# Redesigning a helical minibinder for a bacterial response regulator

A tryptophan is the landmark of this site on a bacterial two-component transcriptional regulator of the winged helix family. It borders a patch of leucines, isoleucines and valines, with charged residues around the rim. All structures and binding effects described here come from computation, and none has been measured.

Target sequence: MGEKRSPRVLVIEDDIELCKVLRTLLEQSGFRVDVAYDGETGLALLRKNHPAVAMIDIVLPRLNGLEIIAEIIRMVPEERPKILVLTGVASDSGITDQQWCEKLNVDAYISKPADPKHIVEVVNQLLA

Starting binder: QSLRELIERIFRRYLEERGRRYGVDLRPYYRVIYVLAAPVVEKEEEMSEEEIEELLEELFEFLEEVLRRIRRRRRRRGRRYEEYEEEE

Predicted structure:
């Protein structure tokens, strides 16, 4: 699987230090990695590079992660990345972030703070 | 009848009940809410109108919270930026 091309992971996260760690670990795992520090850049890269996995922090400057998820849901299934949501959004509405991920049809959810090694494990699982 | 008509009705009710007192305008996000809700409604097929309204209100609340967190995060990171603009 993927012998002729390494899967591409798009990281959309405004924490620069987390992005550096994630890029290093993901590249060591054999992935090609794009990083966006805001939602608008993330959406542009999503459309340009057709990643296999999009890791999205919902709380982003300029374009929130829910808008990016909505654009992914509109993609044809063949072009749609797996969605990993990474966020520390606490809900006072009585629904947990995990329940929101299930309602939103995302493929995985990790709440912050999160161990970058665990994040990479989840990315590997999404592509297995 | 249609999910779009339900969303518009709920937006009108939201505006009537909450006004603009919360300072977050969700009108630009109508399409986002529709796109997020449609797969859930389609998956359940037999959701009542009331159940769909409850789902939409929950999505409104979730989106509102996300937007408030974005604004709080921007204020913490941008406080020096705002000071520059006011020192003009």
């Amino acid at each position: 699987m993927g012998e002729k091309r390494s899967p591409r992971v798009l990281v959309i996260e405004d924490d620069i230090e987390l992005c550096k760690v994630l890029r290093t670990l993901l590249e060591q795992s054999g992935f090609r990695v794009d990083v966006a520090y805001d939602g608008e850049t993330g959406l542009a890269l999503l459309r340009k590079n057709h990643p296999a996995v999009a890791m999205i922090d919902i709380v982003l400057p300029r374009l929130n992660g829910l808008e990016i998820i909505a654009e992914i849901i509109r993609m044809v299934p063949e072009e749609r990345p797996k969605i990993l949501v990474l966020t520390g959004v606490a809900s006072d509405s009585g629904i947990t972030d995990q329940q929101w991920c299930e309602k939103l049809n995302v493929d995985a959810y990790i709440s912050k703070p999160a161990d970058p090694k665990h994040i990479v494990e989840v990315v590997n699982q999404l592509l297995a | 009848q249609s999910l779009r008509e339900l969303i518009e009705r709920i937006f009108r009710r939201y505006l009537e009940e909450r006004g603009r007192r919360y300072g977050v305008d969700l009108r630009p996000y109508y399409r986002v809410i529709y796109v997020l809700a449609a797969p859930v409604v389609e998956k359940e097929e037999e959701m009542s109108e009331e159940e769909i309204e409850e789902l939409l209100e929950e999505l409104f609340e979730f989106l509102e919270e996300v937007l408030r967190r974005i604004r709080r995060r921007r204020r913490r990171r941008g406080r020096r930026y705002e000071e520059y603009e006011e020192e003009e």

The binder's second helix lays V32, V35 and L36 along the target helix running from L66 to R74. Its third helix sets F62 against target W100, L66 and V89, and reaches target D14 with R73 and R77. Each round mutates the current lead, initially this starting design, and is compared with it.

## Round 1: L36F/E65I

L36F/E65I is predicted to be harmful and is not kept. In the lead, binder L36 sits among target L66, A70 and L104, while binder E65 rests on target V89. The variant cannot be placed reliably, so its contacts are unknown. A phenyl ring may be too bulky for the leucine's space, though either mutation could be responsible.

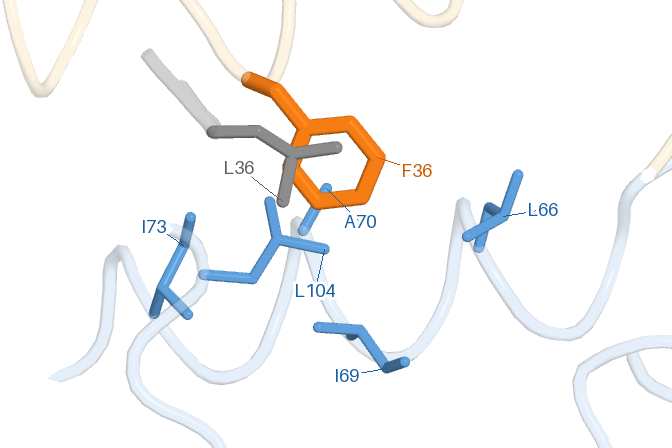
L36F near target L66, A70 and L104, with the old side chain gray, the new one orange and target residues blue. Throughout, dashed lines are the polar contacts of just the one model drawn; the text counts only contacts that most of the models share.

## Round 2: K43R/I70V

With K43R/I70V, predicted binding is improved, and this becomes the current lead. Binder K43 has no stable partner, whereas R43 hydrogen-bonds to target N105. On the third helix, the smaller V70 keeps the contact with target V59 and gives up target N64. Arginine's reach and hydrogen-bond donors plausibly supply the gain, but the two mutations are not tested apart.

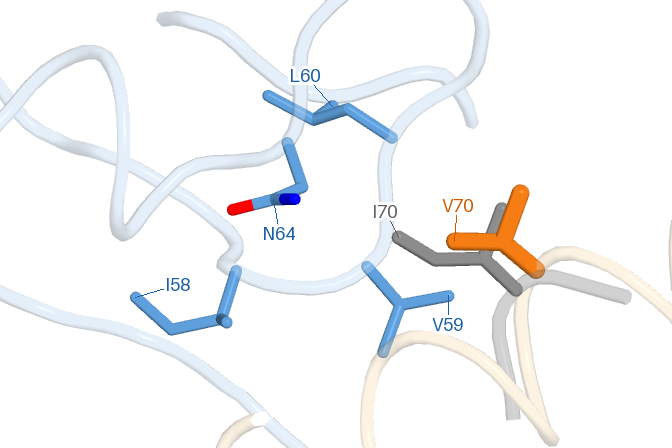
I70V beside target I58, V59, L60 and N64.

## Round 3: V40K/E65Y/R77P

The V40K/E65Y/R77P variant is predicted to bind more weakly and is dropped. Binder K40 gains a hydrogen bond to the backbone of target E102, which valine only grazes. However, Y65 merely skims target V89 and its neighbors, and P77 forfeits the salt bridge to target D14. The binder shifts, and its R43 lets go of target N105. These losses may outweigh the new bond.

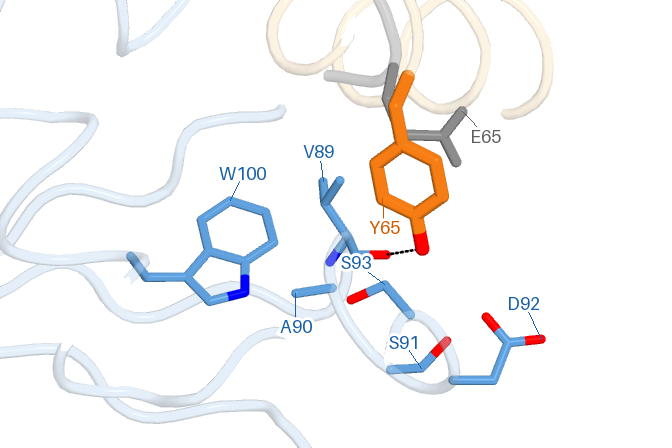
E65Y near target V89, D92 and W100, with the old binder overlaid on the new pose.

## Round 4: Y29L/L36Y

Y29L/L36Y is predicted to destabilize the complex greatly, so the lead stands. Before mutation, binder Y29 lies against target E67 and binder L36 against target I69. Afterward, no dependable arrangement emerges. A second aromatic at position 36 again suggests crowding, now with a hydroxyl to bury, although losing the Y29 ring may also matter.

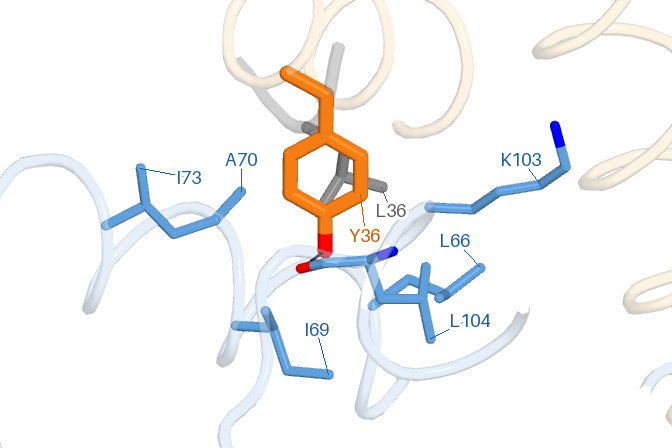
L36Y among target L66, I69, A70, I73 and L104.

## Round 5: R43E/R73N

Predicted binding is reduced by R43E/R73N, and both are discarded. Binder E43 loses the hydrogen bond to target N105. Binder R73 pairs with target D14 and bonds to the backbone of target V59, while the short, neutral N73 bonds to the backbone of target G88 instead. The binder also moves, drawing its F62 off target L66 and V89. Long, positive side chains may suit both positions better.

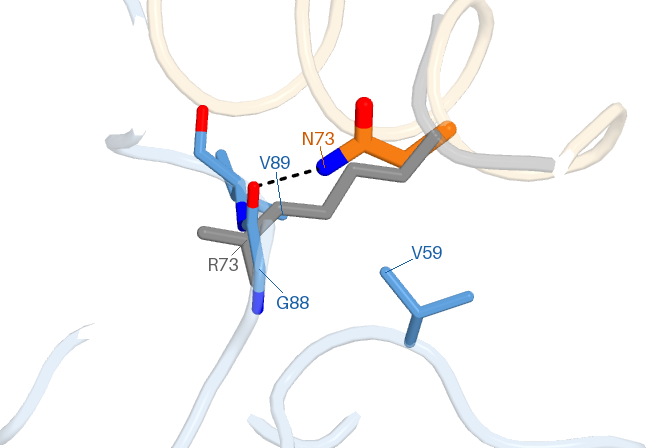
R73N near target V59, G88 and V89, with the old binder overlaid on the new pose.

## Round 6: E58Q/F62E

E58Q/F62E is predicted to be very harmful and is rejected. In the lead, binder E58 forms a salt bridge with target K103, and binder F62 nestles among target L66, V89, W100 and L104. The variant has no trustworthy placement. Putting a carboxylate in that hydrophobic pocket is the likely problem, perhaps compounded by removing the charge at position 58.

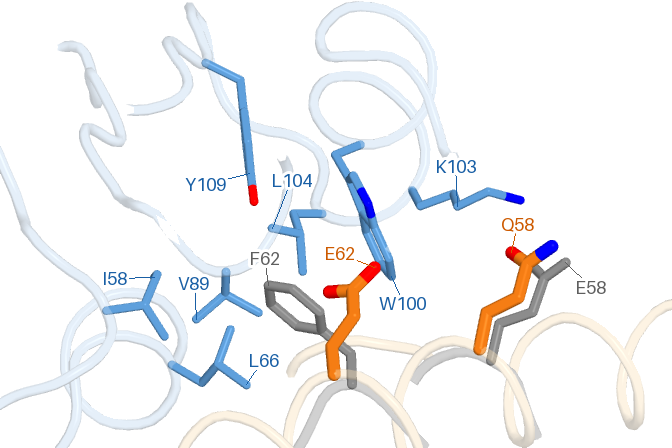
F62E and E58Q near target L66, V89, W100 and K103, with the variant overlaid on the earlier pose.

## Round 7: L63S/L67S/R69T

L63S/L67S/R69T gives a design predicted to bind more weakly, leaving the lead in place. Binder S63 hardly reaches target L66, and S67 loses a marginal contact with target N64. Binder T69 retains target V59 but lacks the arginine's contact with target V89 and its salt bridge to target D92. Thinner packing along the third helix is a reasonable explanation.

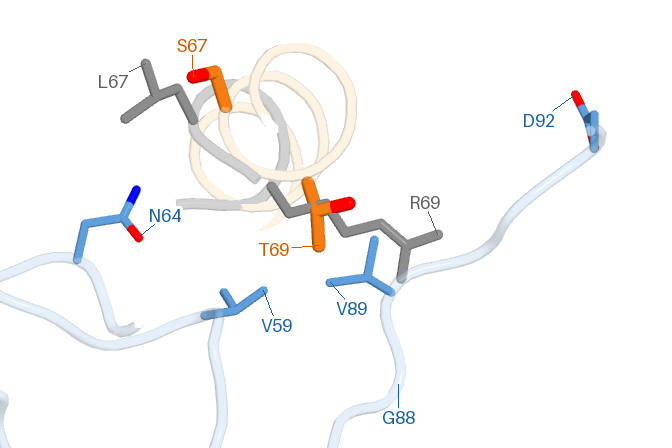
R69T and L67S near target V59, N64, V89 and D92.

## Round 8: V32F/E58Q/V66W

For V32F/E58Q/V66W, predicted binding is sharply reduced, and nothing carries forward. In the lead, binder V32 meets target L66 and E67, and binder V66 meets target I58, N64 and V89. The variant's position is too uncertain to read contacts from. Large rings may not fit where these valines sit, and E58Q again removes the charge facing target K103.

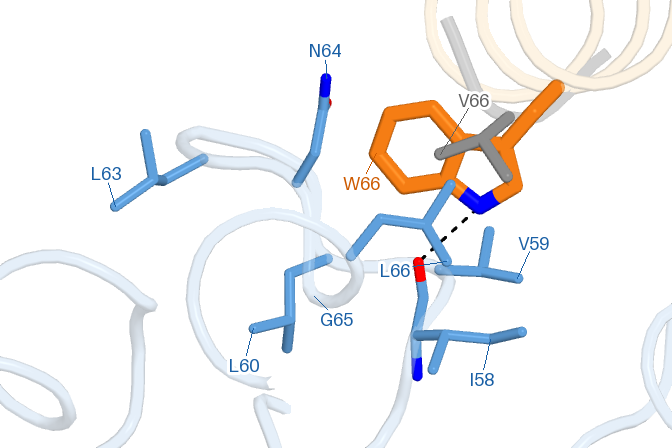
V66W beside target I58, V59, N64 and L66.

## Round 9: R43Q/E65P

R43Q/E65P is predicted to destabilize the complex severely and is set aside. It alters the residues that bond to target N105 and rest on target V89, and no convincing complex results. Proline lacks the backbone NH that a helix needs, so P65 may distort the third helix in the middle of its binding face. The share due to R43Q is unknown.

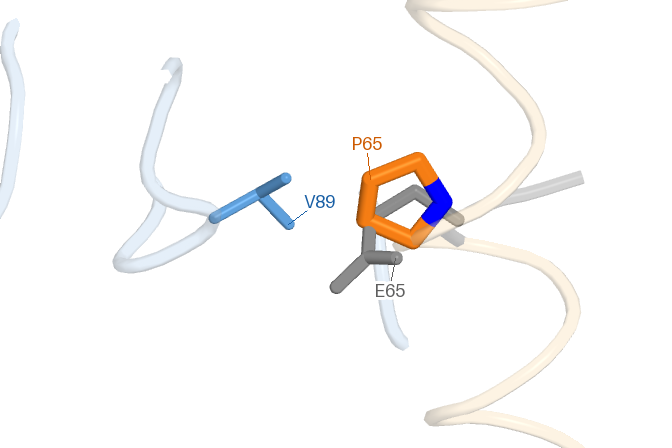
E65P next to target V89.

## Round 10: P39A/F62L

P39A/F62L is predicted to be harmless but offers no clear advantage, so the lead stays. Binder A39 settles against target I73, which proline only brushes. Binder L62 keeps target L66 and W100 but loses target V89 and L104. Elsewhere, binder R43 switches from target N105 to the backbone of target K103. Both mutations may be neutral, or a gain may offset a loss.

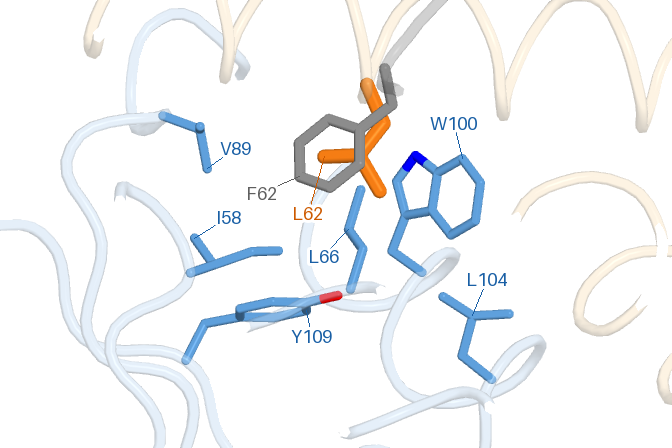
F62L among target L66, V89, W100 and L104.

## Round 11: V35W/L36Y/R73H

The V35W/L36Y/R73H design is predicted to bind far more weakly and is dropped. In the lead, binder V35 fits against target A70, I73 and R74, with binder L36 on target I69. The variant cannot be positioned with confidence. Adjacent large rings probably crowd this close helix pairing, and histidine is a short, mostly neutral substitute for the arginine that pairs with target D14.

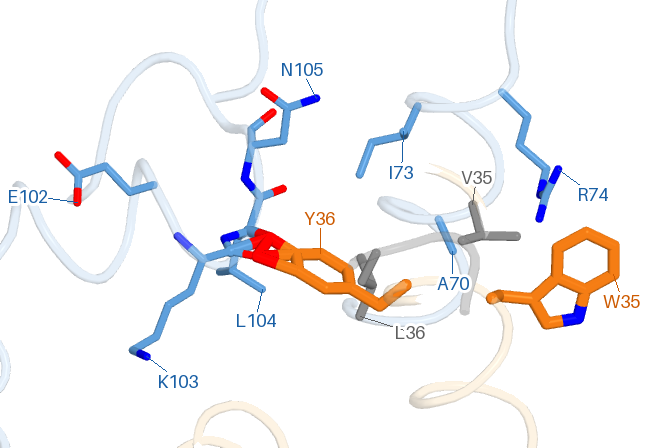
L36Y and V35W near target A70, I73, R74 and L104.

## Round 12: V32T/V35T

V32T/V35T is predicted to be very helpful and becomes the current lead. Binder T35 keeps the valine's contacts with target A70, I73 and R74, and adds a hydrogen bond to that arginine. Binder T32 stays on target E67 but leaves target L66, while binder L36 picks up target A70.

Threonine has nearly the shape of valine, with a hydroxyl replacing one methyl. That probably suits an edge where hydrophobic surface meets charged side chains, although the credit belongs to the pair.

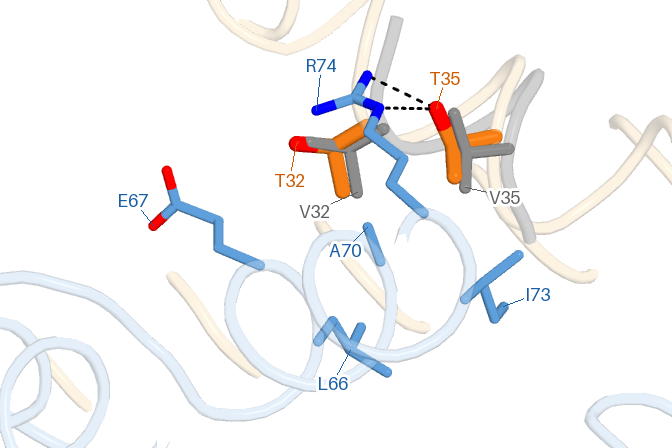
V35T and V32T along target L66, E67, A70, I73 and R74.

## Round 13: F62L/L63V

Predicted binding is greatly reduced with F62L/L63V, which is not kept. Binder L62 holds target L66 and W100 but loses target V89, and V63 scarcely reaches target L66. That same target leucine loses binder L36 and gains binder V66. Since F62L is tolerated in round 10, the cost may come from L63V or from shrinking both neighbors at once, though the lead and partner mutation differ here.

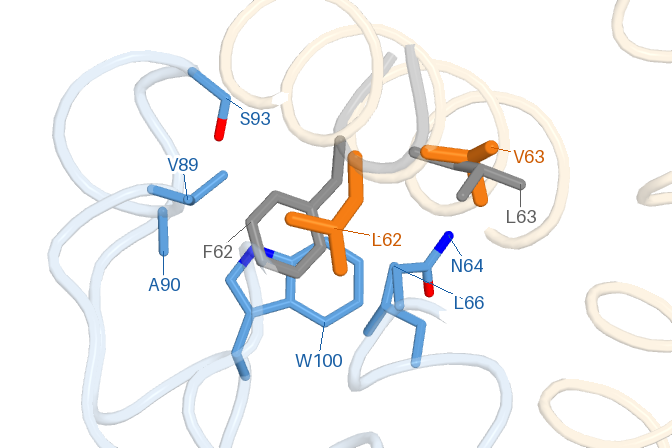
F62L and L63V near target L66, V89 and W100.

## Round 14: L36M/E85L

L36M/E85L is predicted to be strongly harmful, and the lead is retained. Binder L36 touches target L66, I69, A70 and L104, whereas M36 keeps only the target's L66 and L104. Position 85, on the binder's fourth helix, has no lasting target contact in either form. This points to branched leucine filling the hollow better than methionine, although an indirect effect of E85L remains possible.

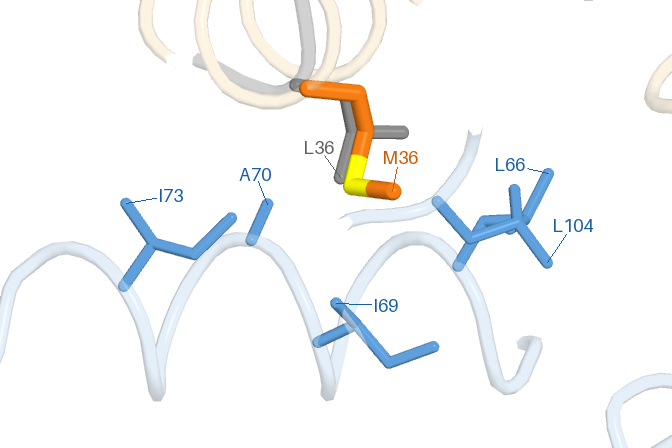
L36M among target L66, I69, A70 and L104.

## Round 15: P39A/R69E/R73K

With P39A/R69E/R73K, the design is predicted to bind more tightly and becomes the current lead. Binder A39 again meets target I73. Binder E69 keeps target V59 while releasing target V89 and G88. Binder K73 preserves the salt bridge to target D14 and the bond to the backbone of target V59. It loses the bridge to target D57, but also the close approach to positively charged target K112. Added packing and reduced repulsion could both contribute.

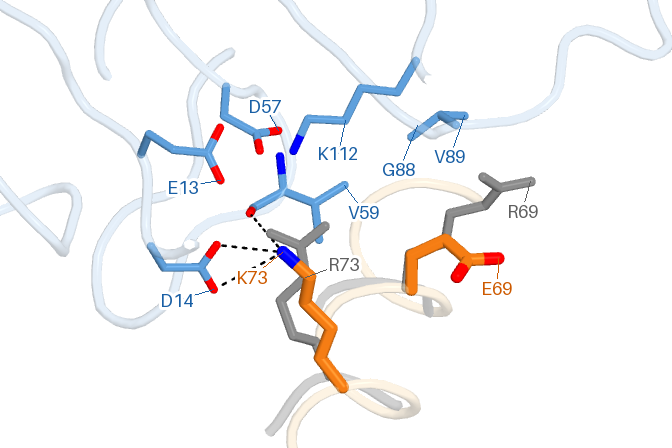
R73K and R69E near target D14, D57, V59 and K112.

## Round 16: R31D/L59F

R31D/L59F is predicted to destabilize the complex and is discarded. Binder D31 removes a positive charge near target R74 and forms a backbone hydrogen bond with it, while binder F59 meets target W100 more fully than leucine does. These attractive local changes do not explain the result. The binder shifts, however, separating its T32, A39 and R43 from target L66, I73 and E102 respectively, which may cost more than is gained.

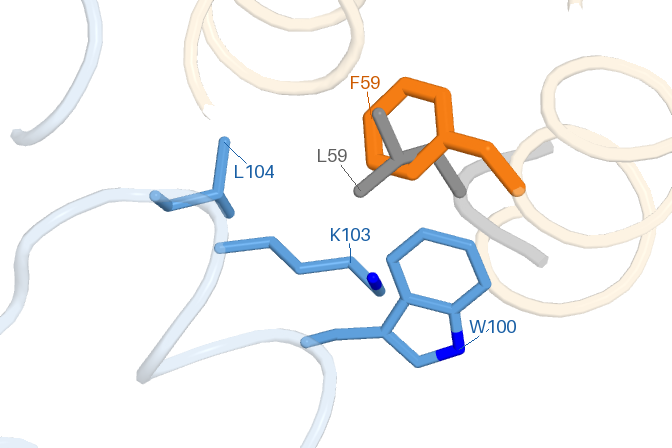
L59F beside target W100, K103 and L104.

## Round 17: R27E/E64V

R27E/E64V leaves predicted binding essentially unchanged and is not adopted. Neither binder position engages the target steadily, before or after, which fits the outcome. Some contacts rearrange elsewhere: binder L36 gains target L104, and binder T32 loses target L66.

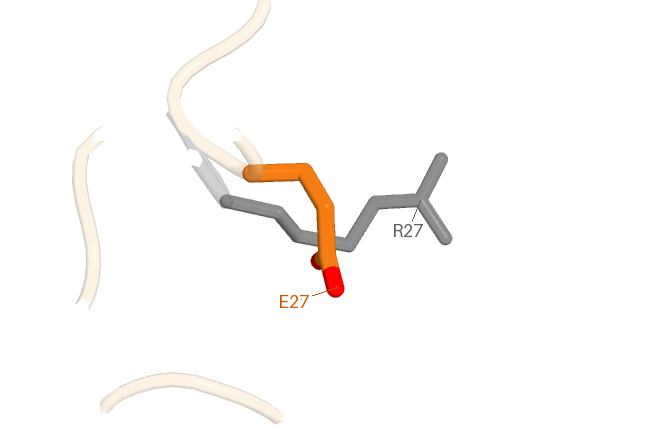
R27E, with no target residue close enough to be drawn.

## The final design

The best design is the lead from round 15, predicted to bind far more tightly than the start. It carries V32T/V35T/P39A/K43R/R69E/I70V/R73K, and its interface is modelled with confidence.

Final binder: QSLRELIERIFRRYLEERGRRYGVDLRPYYRTIYTLAAAVVEREEEMSEEEIEELLEELFEFLEEVLREVRRKRRRRGRRYEEYEEEE

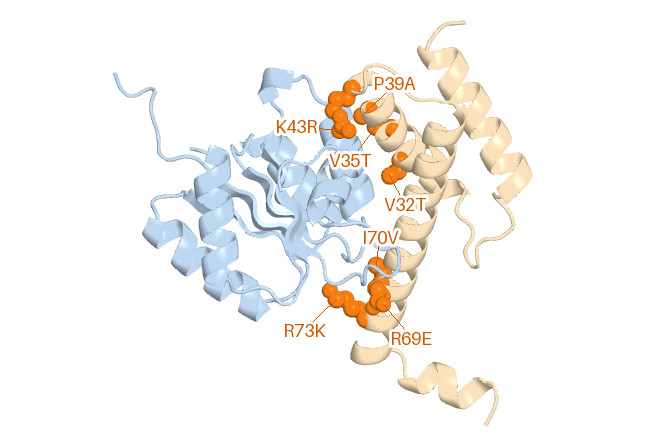
The final complex, with the target pale blue, the binder pale orange and side chains that differ from the start as orange spheres.

## What this target wants from a binder

The predictions favor a closely fitted hydrophobic center around target L66 and W100, supplied by binder L36, F62 and L63, with V66 alongside. Every variant replacing L36 fares worse, though each carries another mutation. Leucine at position 62 is tolerated together with P39A, but not with L63V.

Along target E67 to R74, the favored side chains are small: threonines at binder positions 32 and 35, which combine compact shape with a polar group, and alanine at 39.

At the rim, the predictions favor binder R43 near target N105, E58 opposite target K103, and positive residues at 73 and 77 facing target D14. Lysine serves at 73, while binder E69 and V70 cover target V59.

The changes to avoid, all inferred from combined mutations, are large aromatics at binder positions 32, 35, 36 and 66, a charge at 62, a smaller residue at 63, and proline in the third helix. A promising new contact is also no guarantee of better predicted binding when the binder shifts and gives up existing ones.